The starting design is an 87-residue minibinder that lays its second and third helices, and the loop between them, against a DUF427 domain-containing protein from Ralstonia.

Starting design: GLFEFLRGLNLENADEAAEEIRDEIDHFIDSLEHYPSSQYQMIKRVVVDFLVENLPDFFNSEEQLEQFREFLEREFQRIIREFEARQ

Target: MPDTELASPIAVEINPRRVTVTFNGHTIADTRAARTLRERSLPPVLYIPRDDVRMNLLERTQHHTRCPYKGQASYYTIVAGDERATNAVWTYEHPIPAAEQVAGMLAFYPNIVTIAEE

In silico complex, binder last:
């Protein structure tokens, strides 16, 4: 019988290192509780708990995307000082079960912000 | 498109194969949304290799599998070109 269902591509692990996110000289996030999401051999993505993000610097937008393996992503714009980074942050608030370990956590585009792991 | 390609191969499970491949095409498109353009060719290679490696049971020969790889390469390259044109 052919195997018509592919295994979930998603693996999530705890990242114990300090992760900081800066935008235009402003610290947006600082955590030791990030999770690293890996999809197959794609570059890993860091997800940061909301409690460690300066949410007052983020504005929820109406932009959405959909991944068949993670669900619908919602977006935020970073507003720090007089600078804006439109839709630079995404989150899966109600993910498909394979991505439940990063539910509600925030991910940042590495070409827009600076992400440092120590 | 994908349906016509798979039906042209006269596969017993073409509908099931098409559904799985469609989910991976959608995942590829979503990946373009979340990675820098400098990584698009690597993402394409990863996804094409994954599909060819994990769906060989749908195909009756190495030649069909090679035709499938060539189809995916063309389709994903077209998707990249269209995505970059919108940027």
């Amino acid at each position: 019988m052919p195997d018509t269902e592919l295994a979930s591509p998603i693996a999530v692990e705890i990242n114990p290192r300090r992760v900081t996110v800066t935008f235009n000289g402003h610290t947006i996030a600082d955590t030791r509780a990030a999770r690293t999401l890996r999809e197959r051999s794609l570059p890993p993505v860091l997800y940061i708990p909301r409690d460690d993000v300066r949410m007052n610097l983020l504005e929820r937008t109406q932009h959405h995307t959909r991944c068949p393996y993670k669900g619908q992503a919602s977006y935020y714009t970073i507003v720090a000082g007089d600078e804006r980074a439109t839709n630079a942050v995404w989150t899966y608030e109600h993910p498909i079960p394979a991505a439940e370990q990063v539910a509600g956590m925030l991910a940042f585009y590495p070409n827009i912000v600076t992400i440092a792991e120590e | 498109g994908l349906f016509e390609f798979l039906r042209g191969l006269n596969l017993e499970n073409a509908d099931e194969a098409a559904e799985e491949i469609r989910d991976e095409i959608d995942h590829f498109i979503d990946s373009l949304e979340h990675y820098p353009s400098s990584q698009y060719q690597m993402i394409k290679r990863v996804v094409v290799d994954f599909l060819v490696e994990n769906l060989p049971d749908f195909f009756n020969s190495e030649e069909q599998l090679e035709q499938f790889r060539e189809f995916l390469e063309r389709e994903f390259q077209r998707i990249i070109r269209e995505f970059e044109a919108r940027q």

The binder's helix 2 runs along the target's Thr65 to Tyr69 stretch, presenting mostly polar side chains. Its connecting loop and helix 3 bring largely hydrophobic ones to the target's Leu6 and Arg40 to Pro43. Every structure and effect described here is computed, not measured. Each mutant is built on, and compared with, the best design so far, called the incumbent. Edits are always to the binder.

How is Val46 to Leu predicted to affect the bound state? It is destabilised, and the starting design remains the incumbent. Val46, in helix 3, rests against the target's Ser41 and Leu42, whereas the mutant cannot be placed reliably. Leucine is also hydrophobic but reaches further, so it may not fit the space.

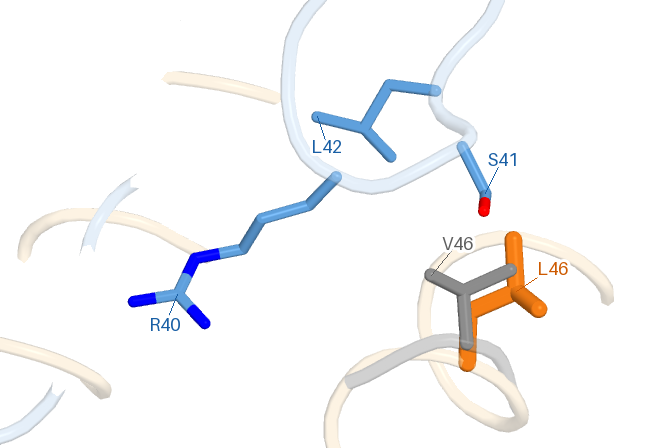
Val46 to Leu, with the old side chain in gray, the new one in orange and the target's Arg40, Ser41 and Leu42 in blue. These views use one predicted model apiece and draw its polar contacts as dashes; the description keeps to bonds found in a majority of the models.

Do Asp30 to Met and Asp57 to Glu together reduce predicted affinity? No, they leave it about as it is, and neither is kept. In helix 2, Met30 extends the aspartate's contact with the target's Cys67 to Thr65 and Arg66. In helix 3, Asp57 only grazes the target's Met1, while Glu57 lies near the like charge of the target's Glu5. That repulsion, with some packing lost elsewhere, may offset the added contact.

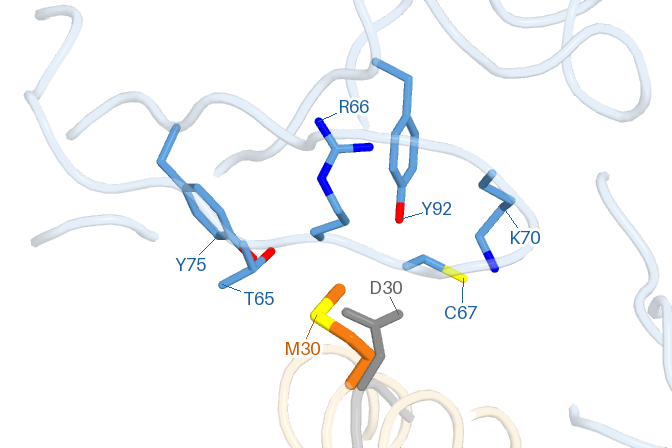
Asp30 to Met, beside the target's Thr65, Arg66 and Cys67.

Following Tyr35 to Met and Gln39 to Tyr, how does the binder compare with the incumbent? It is predicted to bind far worse. From the connecting loop, Tyr35 covers the target's Leu42, Pro43 and Val45 and hydrogen-bonds to the Pro43 backbone. Gln39, in helix 3, touches the same proline. The mutant has no dependable pose. Methionine lacks tyrosine's ring and hydroxyl, a plausible cause, though the paired edits cannot be separated.

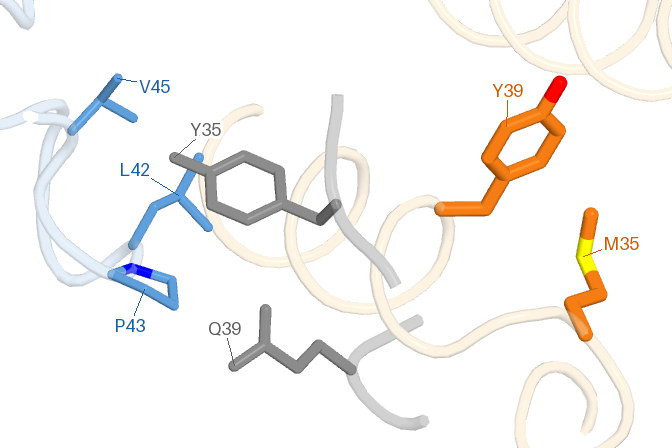
Tyr35 to Met and Gln39 to Tyr, laid onto the earlier pose near the target's Leu42, Pro43 and Val45.

Would Glu24 to Ile with Glu33 to Asp hurt binding? Yes, predicted binding suffers badly. In helix 2, Glu24 forms a salt bridge with the target's Arg40 and a hydrogen bond to its Tyr69, while Glu33 touches the target's Thr65 and makes a backbone hydrogen bond with its Tyr109. No trustworthy bound arrangement emerges for the mutant. Isoleucine can make neither of Glu24's polar interactions, although the shorter Asp33 could also contribute.

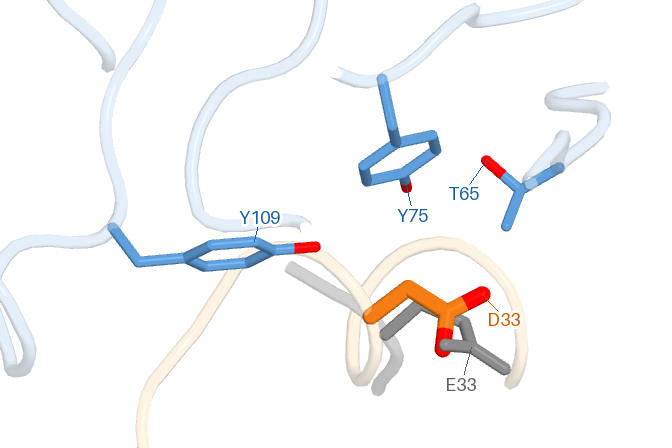
Glu33 to Asp, with the target's Thr65, Tyr75 and Tyr109.

Is the His34 to Tyr mutant expected to keep, gain or lose binding? It is likely to lose a great deal. At the end of helix 2, His34 hydrogen-bonds to the target's Tyr75 and nestles against its Trp90 and Tyr109. The mutant's placement is uncertain, but the longer tyrosine may be unable to fit among these rings while preserving that bond.

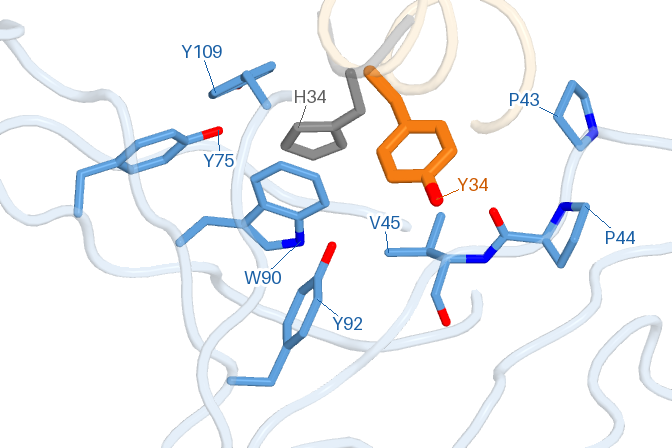
His34 to Tyr, laid onto the earlier pose among the target's Tyr75, Trp90 and Tyr109.

Does Tyr35 to Ile make a better or a worse binder? A far worse one, by prediction. The tyrosine's hold on the target's Leu42, Pro43 and Val45 gives way to no convincing pose. Because this edit stands alone, it suggests that hydrophobicity is not enough at this loop position, and that the flat ring, its hydroxyl or both matter.

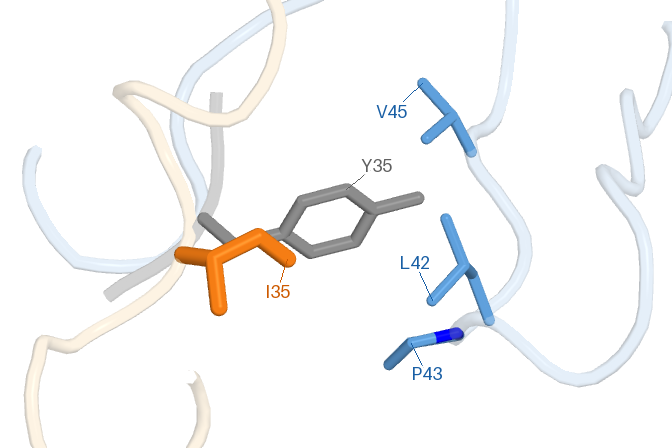
Tyr35 to Ile, laid onto the earlier pose beside the target's Leu42, Pro43 and Val45.

What does Asn13 to Tyr do to the modelled bound state? It stabilises it, and this mutant becomes the incumbent. Asn13, in the loop before helix 2, makes no lasting contact with the target. Tyr13 lies against the target's Met1 and Pro2 and hydrogen-bonds to the Met1 backbone. Its greater reach appears to extend the interface to the target's N-terminus.

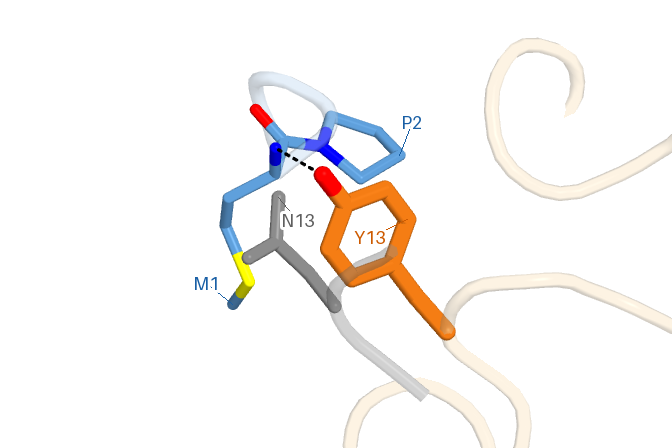
Asn13 to Tyr, with the target's Met1 and Pro2.

Does Phe50 to Val reduce predicted affinity? Yes, it does, and the edit is dropped. Phe50, in helix 3, spans the target's Leu6 and Arg40, but valine reaches only the arginine. The binder's Asn54 now touches that leucine, though a polar amide is probably a poor substitute for an aromatic ring.

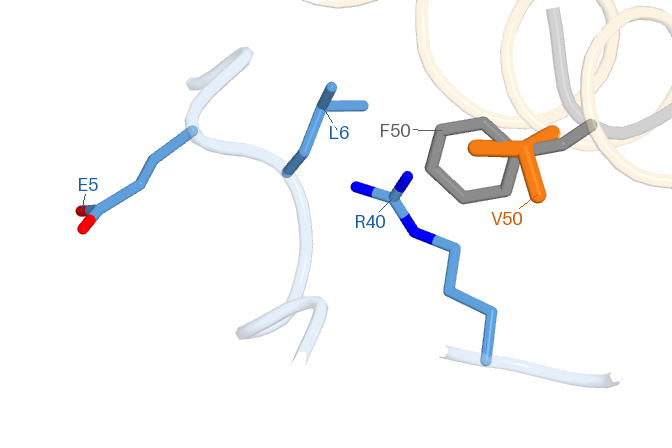
Phe50 to Val, near the target's Glu5, Leu6 and Arg40.

After Leu51 to Asp, how does binding compare with the incumbent's? It is predicted to be far worse. Leu51, in helix 3, only brushes the target's Leu6, and the mutant has no reliable placement, so direct contacts explain little. The leucine may support the binder's own core, where a charge would be costly.

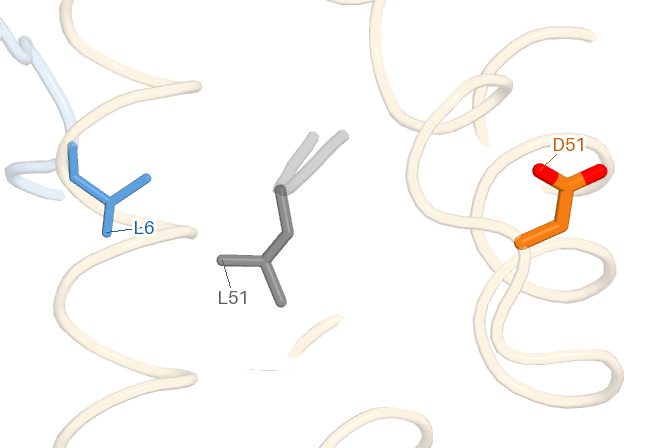
Leu51 to Asp, laid onto the earlier pose near the target's Leu6.

Would Glu20 to Ala with Tyr35 to Trp harm binding? Yes, computed binding falls steeply. Glu20, in helix 2, just skims the target's Thr4 and Leu6, whereas Tyr35 both packs around the target's Pro43 and bonds to its backbone. How the mutant sits is unresolved. Given the other results at position 35, the bulkier tryptophan, which lacks the hydroxyl, is the likelier cause, but it is not tested alone.

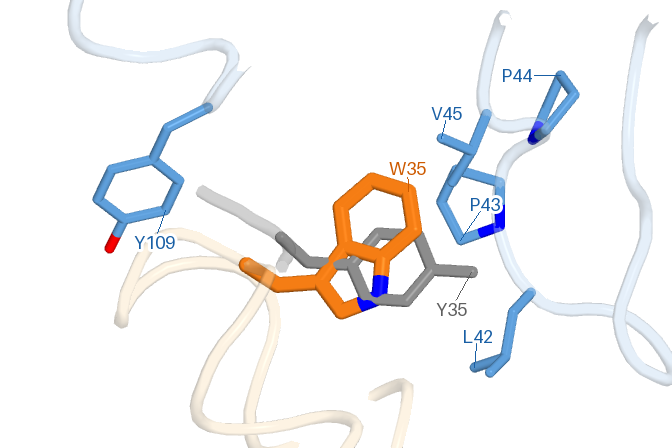
Tyr35 to Trp, with the target's Leu42, Pro43, Pro44 and Val45.

Should the His27 to Tyr mutant keep, gain or lose binding? It is expected to gain, and Tyr27 joins Tyr13 in the incumbent. In the middle of helix 2, His27 hydrogen-bonds to the target's Glu39 and leans on its Pro68 and Tyr69. Tyrosine keeps all of this and also reaches the target's Arg40, Leu42 and Cys67, apparently filling spare room while still donating a hydrogen bond. Nearby, the binder's Asp23 and Asp26 gain salt bridges to the target's Arg66.

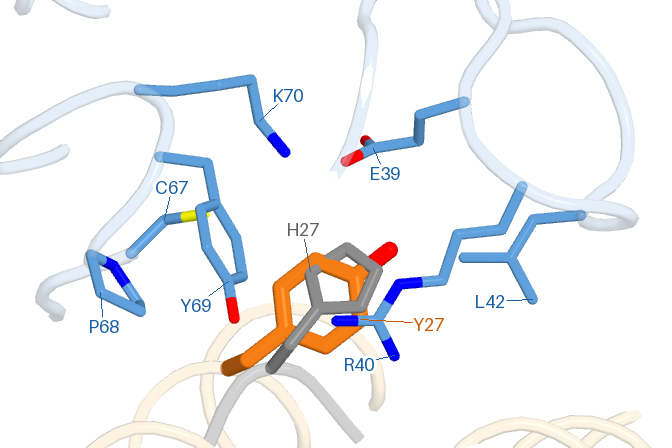
His27 to Tyr, among the target's Glu39, Arg40, Leu42, Cys67, Pro68 and Tyr69.

Does Tyr35 to Glu turn this into a better or a worse binder? The prediction is a far worse one. With the tyrosine gone from the target's Leu42, Pro43 and Val45, no credible pose remains. A carboxylate seems ill suited to this nonpolar patch, and it cannot donate a hydrogen bond to the proline's backbone carbonyl.

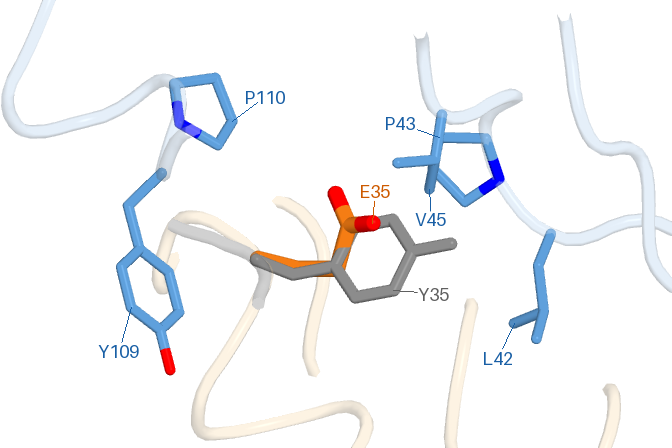
Tyr35 to Glu, near the target's Leu42, Pro43 and Val45.

How do Glu20 to Ile and Asp23 to Lys affect the bound state? It is predicted to be stabilised, and both helix 2 edits enter the incumbent. Ile20 meets the target's Thr4 and Leu6, as the glutamate does, but with a nonpolar surface that may suit them better. Lys23 gives up the aspartate's salt bridge to the target's Arg66, keeps contact with its Pro68 and adds its Tyr69. The binder's Asp26 also loses its bridge to that arginine, so these charge pairs seem dispensable. Neither edit can be credited alone.

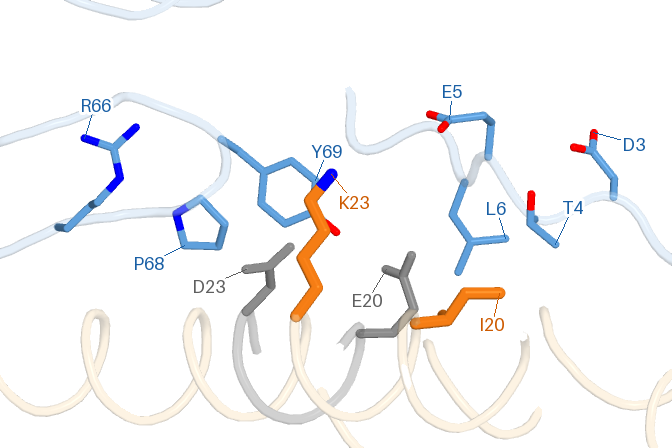
Glu20 to Ile and Asp23 to Lys, with the target's Thr4, Leu6, Arg66, Pro68 and Tyr69.

Does Glu24 to Phe lower computed affinity? Yes, sharply. The ring settles against the target's Leu6 and Tyr69, but the glutamate's salt bridge to the target's Arg40 and hydrogen bond to its Tyr69 disappear. The binder's Tyr27 also loses touch with that arginine. Packing apparently cannot replace these polar bonds, which fits the earlier mutant carrying Ile24.

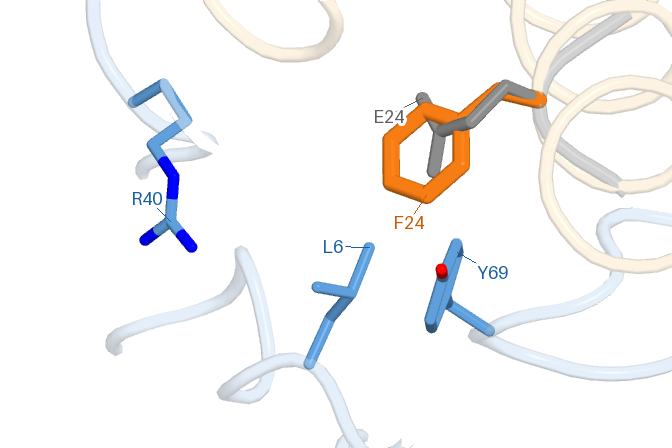
Glu24 to Phe, beside the target's Leu6, Arg40 and Tyr69.

Following His34 to Phe, how does the mutant stand against the incumbent? It is predicted to bind worse. Phenylalanine stays against the target's Trp90 and makes a backbone hydrogen bond with its Tyr109, but loses the histidine's bond to its Tyr75. Some packing along helix 2 goes too. Taken with the tyrosine result, this suggests that the site prefers a small, polar ring.

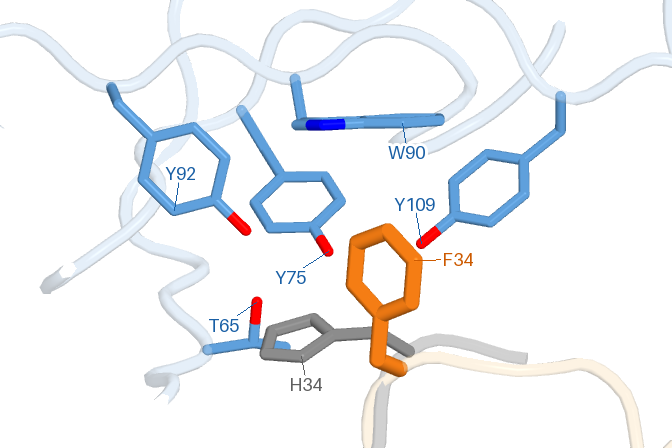
His34 to Phe, with the old binder laid onto the new pose near the target's Tyr75, Trp90 and Tyr109.

Would Phe3 to Glu with Ser31 to Leu hurt binding? No, the pair is predicted to help, and both are carried forward. Position 3, in helix 1, has no persistent target contact before or after. In helix 2, Ser31 scarcely reaches the target's Leu42, whereas Leu31 packs against it. This hydrophobic contact is the more obvious explanation, though an indirect effect of Glu3 cannot be excluded.

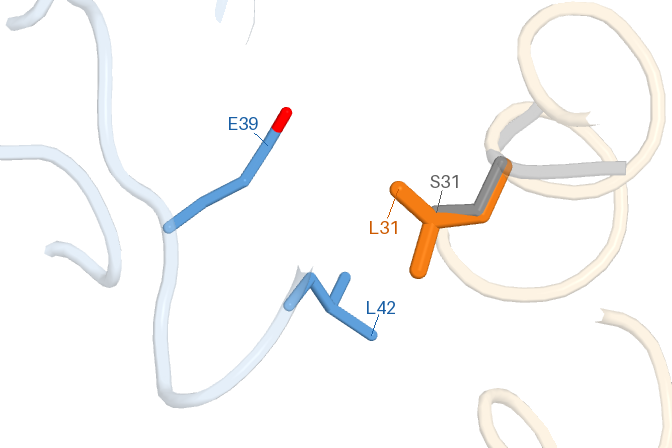
Ser31 to Leu, with the target's Glu39 and Leu42.

Is a mutant with Asp30 to Glu and Phe50 to Tyr expected to keep, gain or lose binding? It is likely to keep about the same, so the incumbent stays. Glu30 retains contact with the target's Arg66 and Cys67 and adds hydrogen bonds to its Thr65, Tyr92 and Cys67 backbone. Tyr50 covers the target's Leu6 and Arg40 as phenylalanine does. The new bonds may merely repay the cost of shedding water, and the binder's Tyr13 loses its bond to the target's Met1.

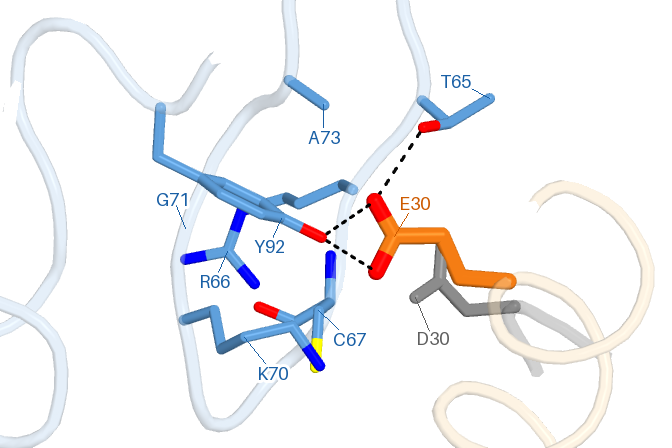
Asp30 to Glu, among the target's Thr65, Arg66, Cys67 and Tyr92.

The best design overall carries Phe3 to Glu, Asn13 to Tyr, Glu20 to Ile, Asp23 to Lys, His27 to Tyr and Ser31 to Leu. It is predicted to bind far better than the start, with a confidently modelled interface.

Its sequence: GLEEFLRGLNLEYADEAAEIIRKEIDYFIDLLEHYPSSQYQMIKRVVVDFLVENLPDFFNSEEQLEQFREFLEREFQRIIREFEARQ

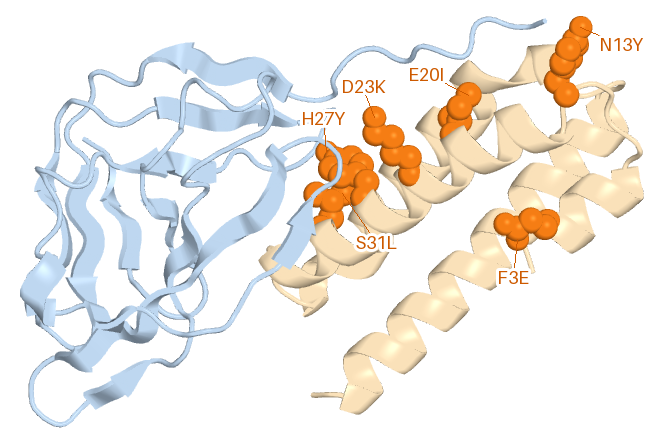
The whole final complex, with the target in pale blue, the binder in pale orange and side chains that differ from the start as orange spheres.

Against this target, the predictions favor a binder anchored by closely fitted hydrogen-bonding side chains: Glu24 for the target's Arg40 and Tyr69, Tyr27 for its Glu39 and the surrounding surface, His34 for its Tyr75 and Trp90, and Tyr35 for its Pro43. Around these, they favor a compact Val46, an aromatic ring at position 50, a retained Leu51 and a Tyr13 reaching the target's N-terminus. Nonpolar Ile20 and Leu31, facing the target's Leu6 and Leu42, also appear welcome, as does Lys23, though each is supported only as part of a pair. Position 30 seems tolerant, with extra contacts bringing no evident gain.

The predictions argue against replacing the binder's Tyr35, enlarging His34 or Val46, shrinking Phe50, putting a charge at position 51, or trading Glu24's polar bonds for hydrophobic packing.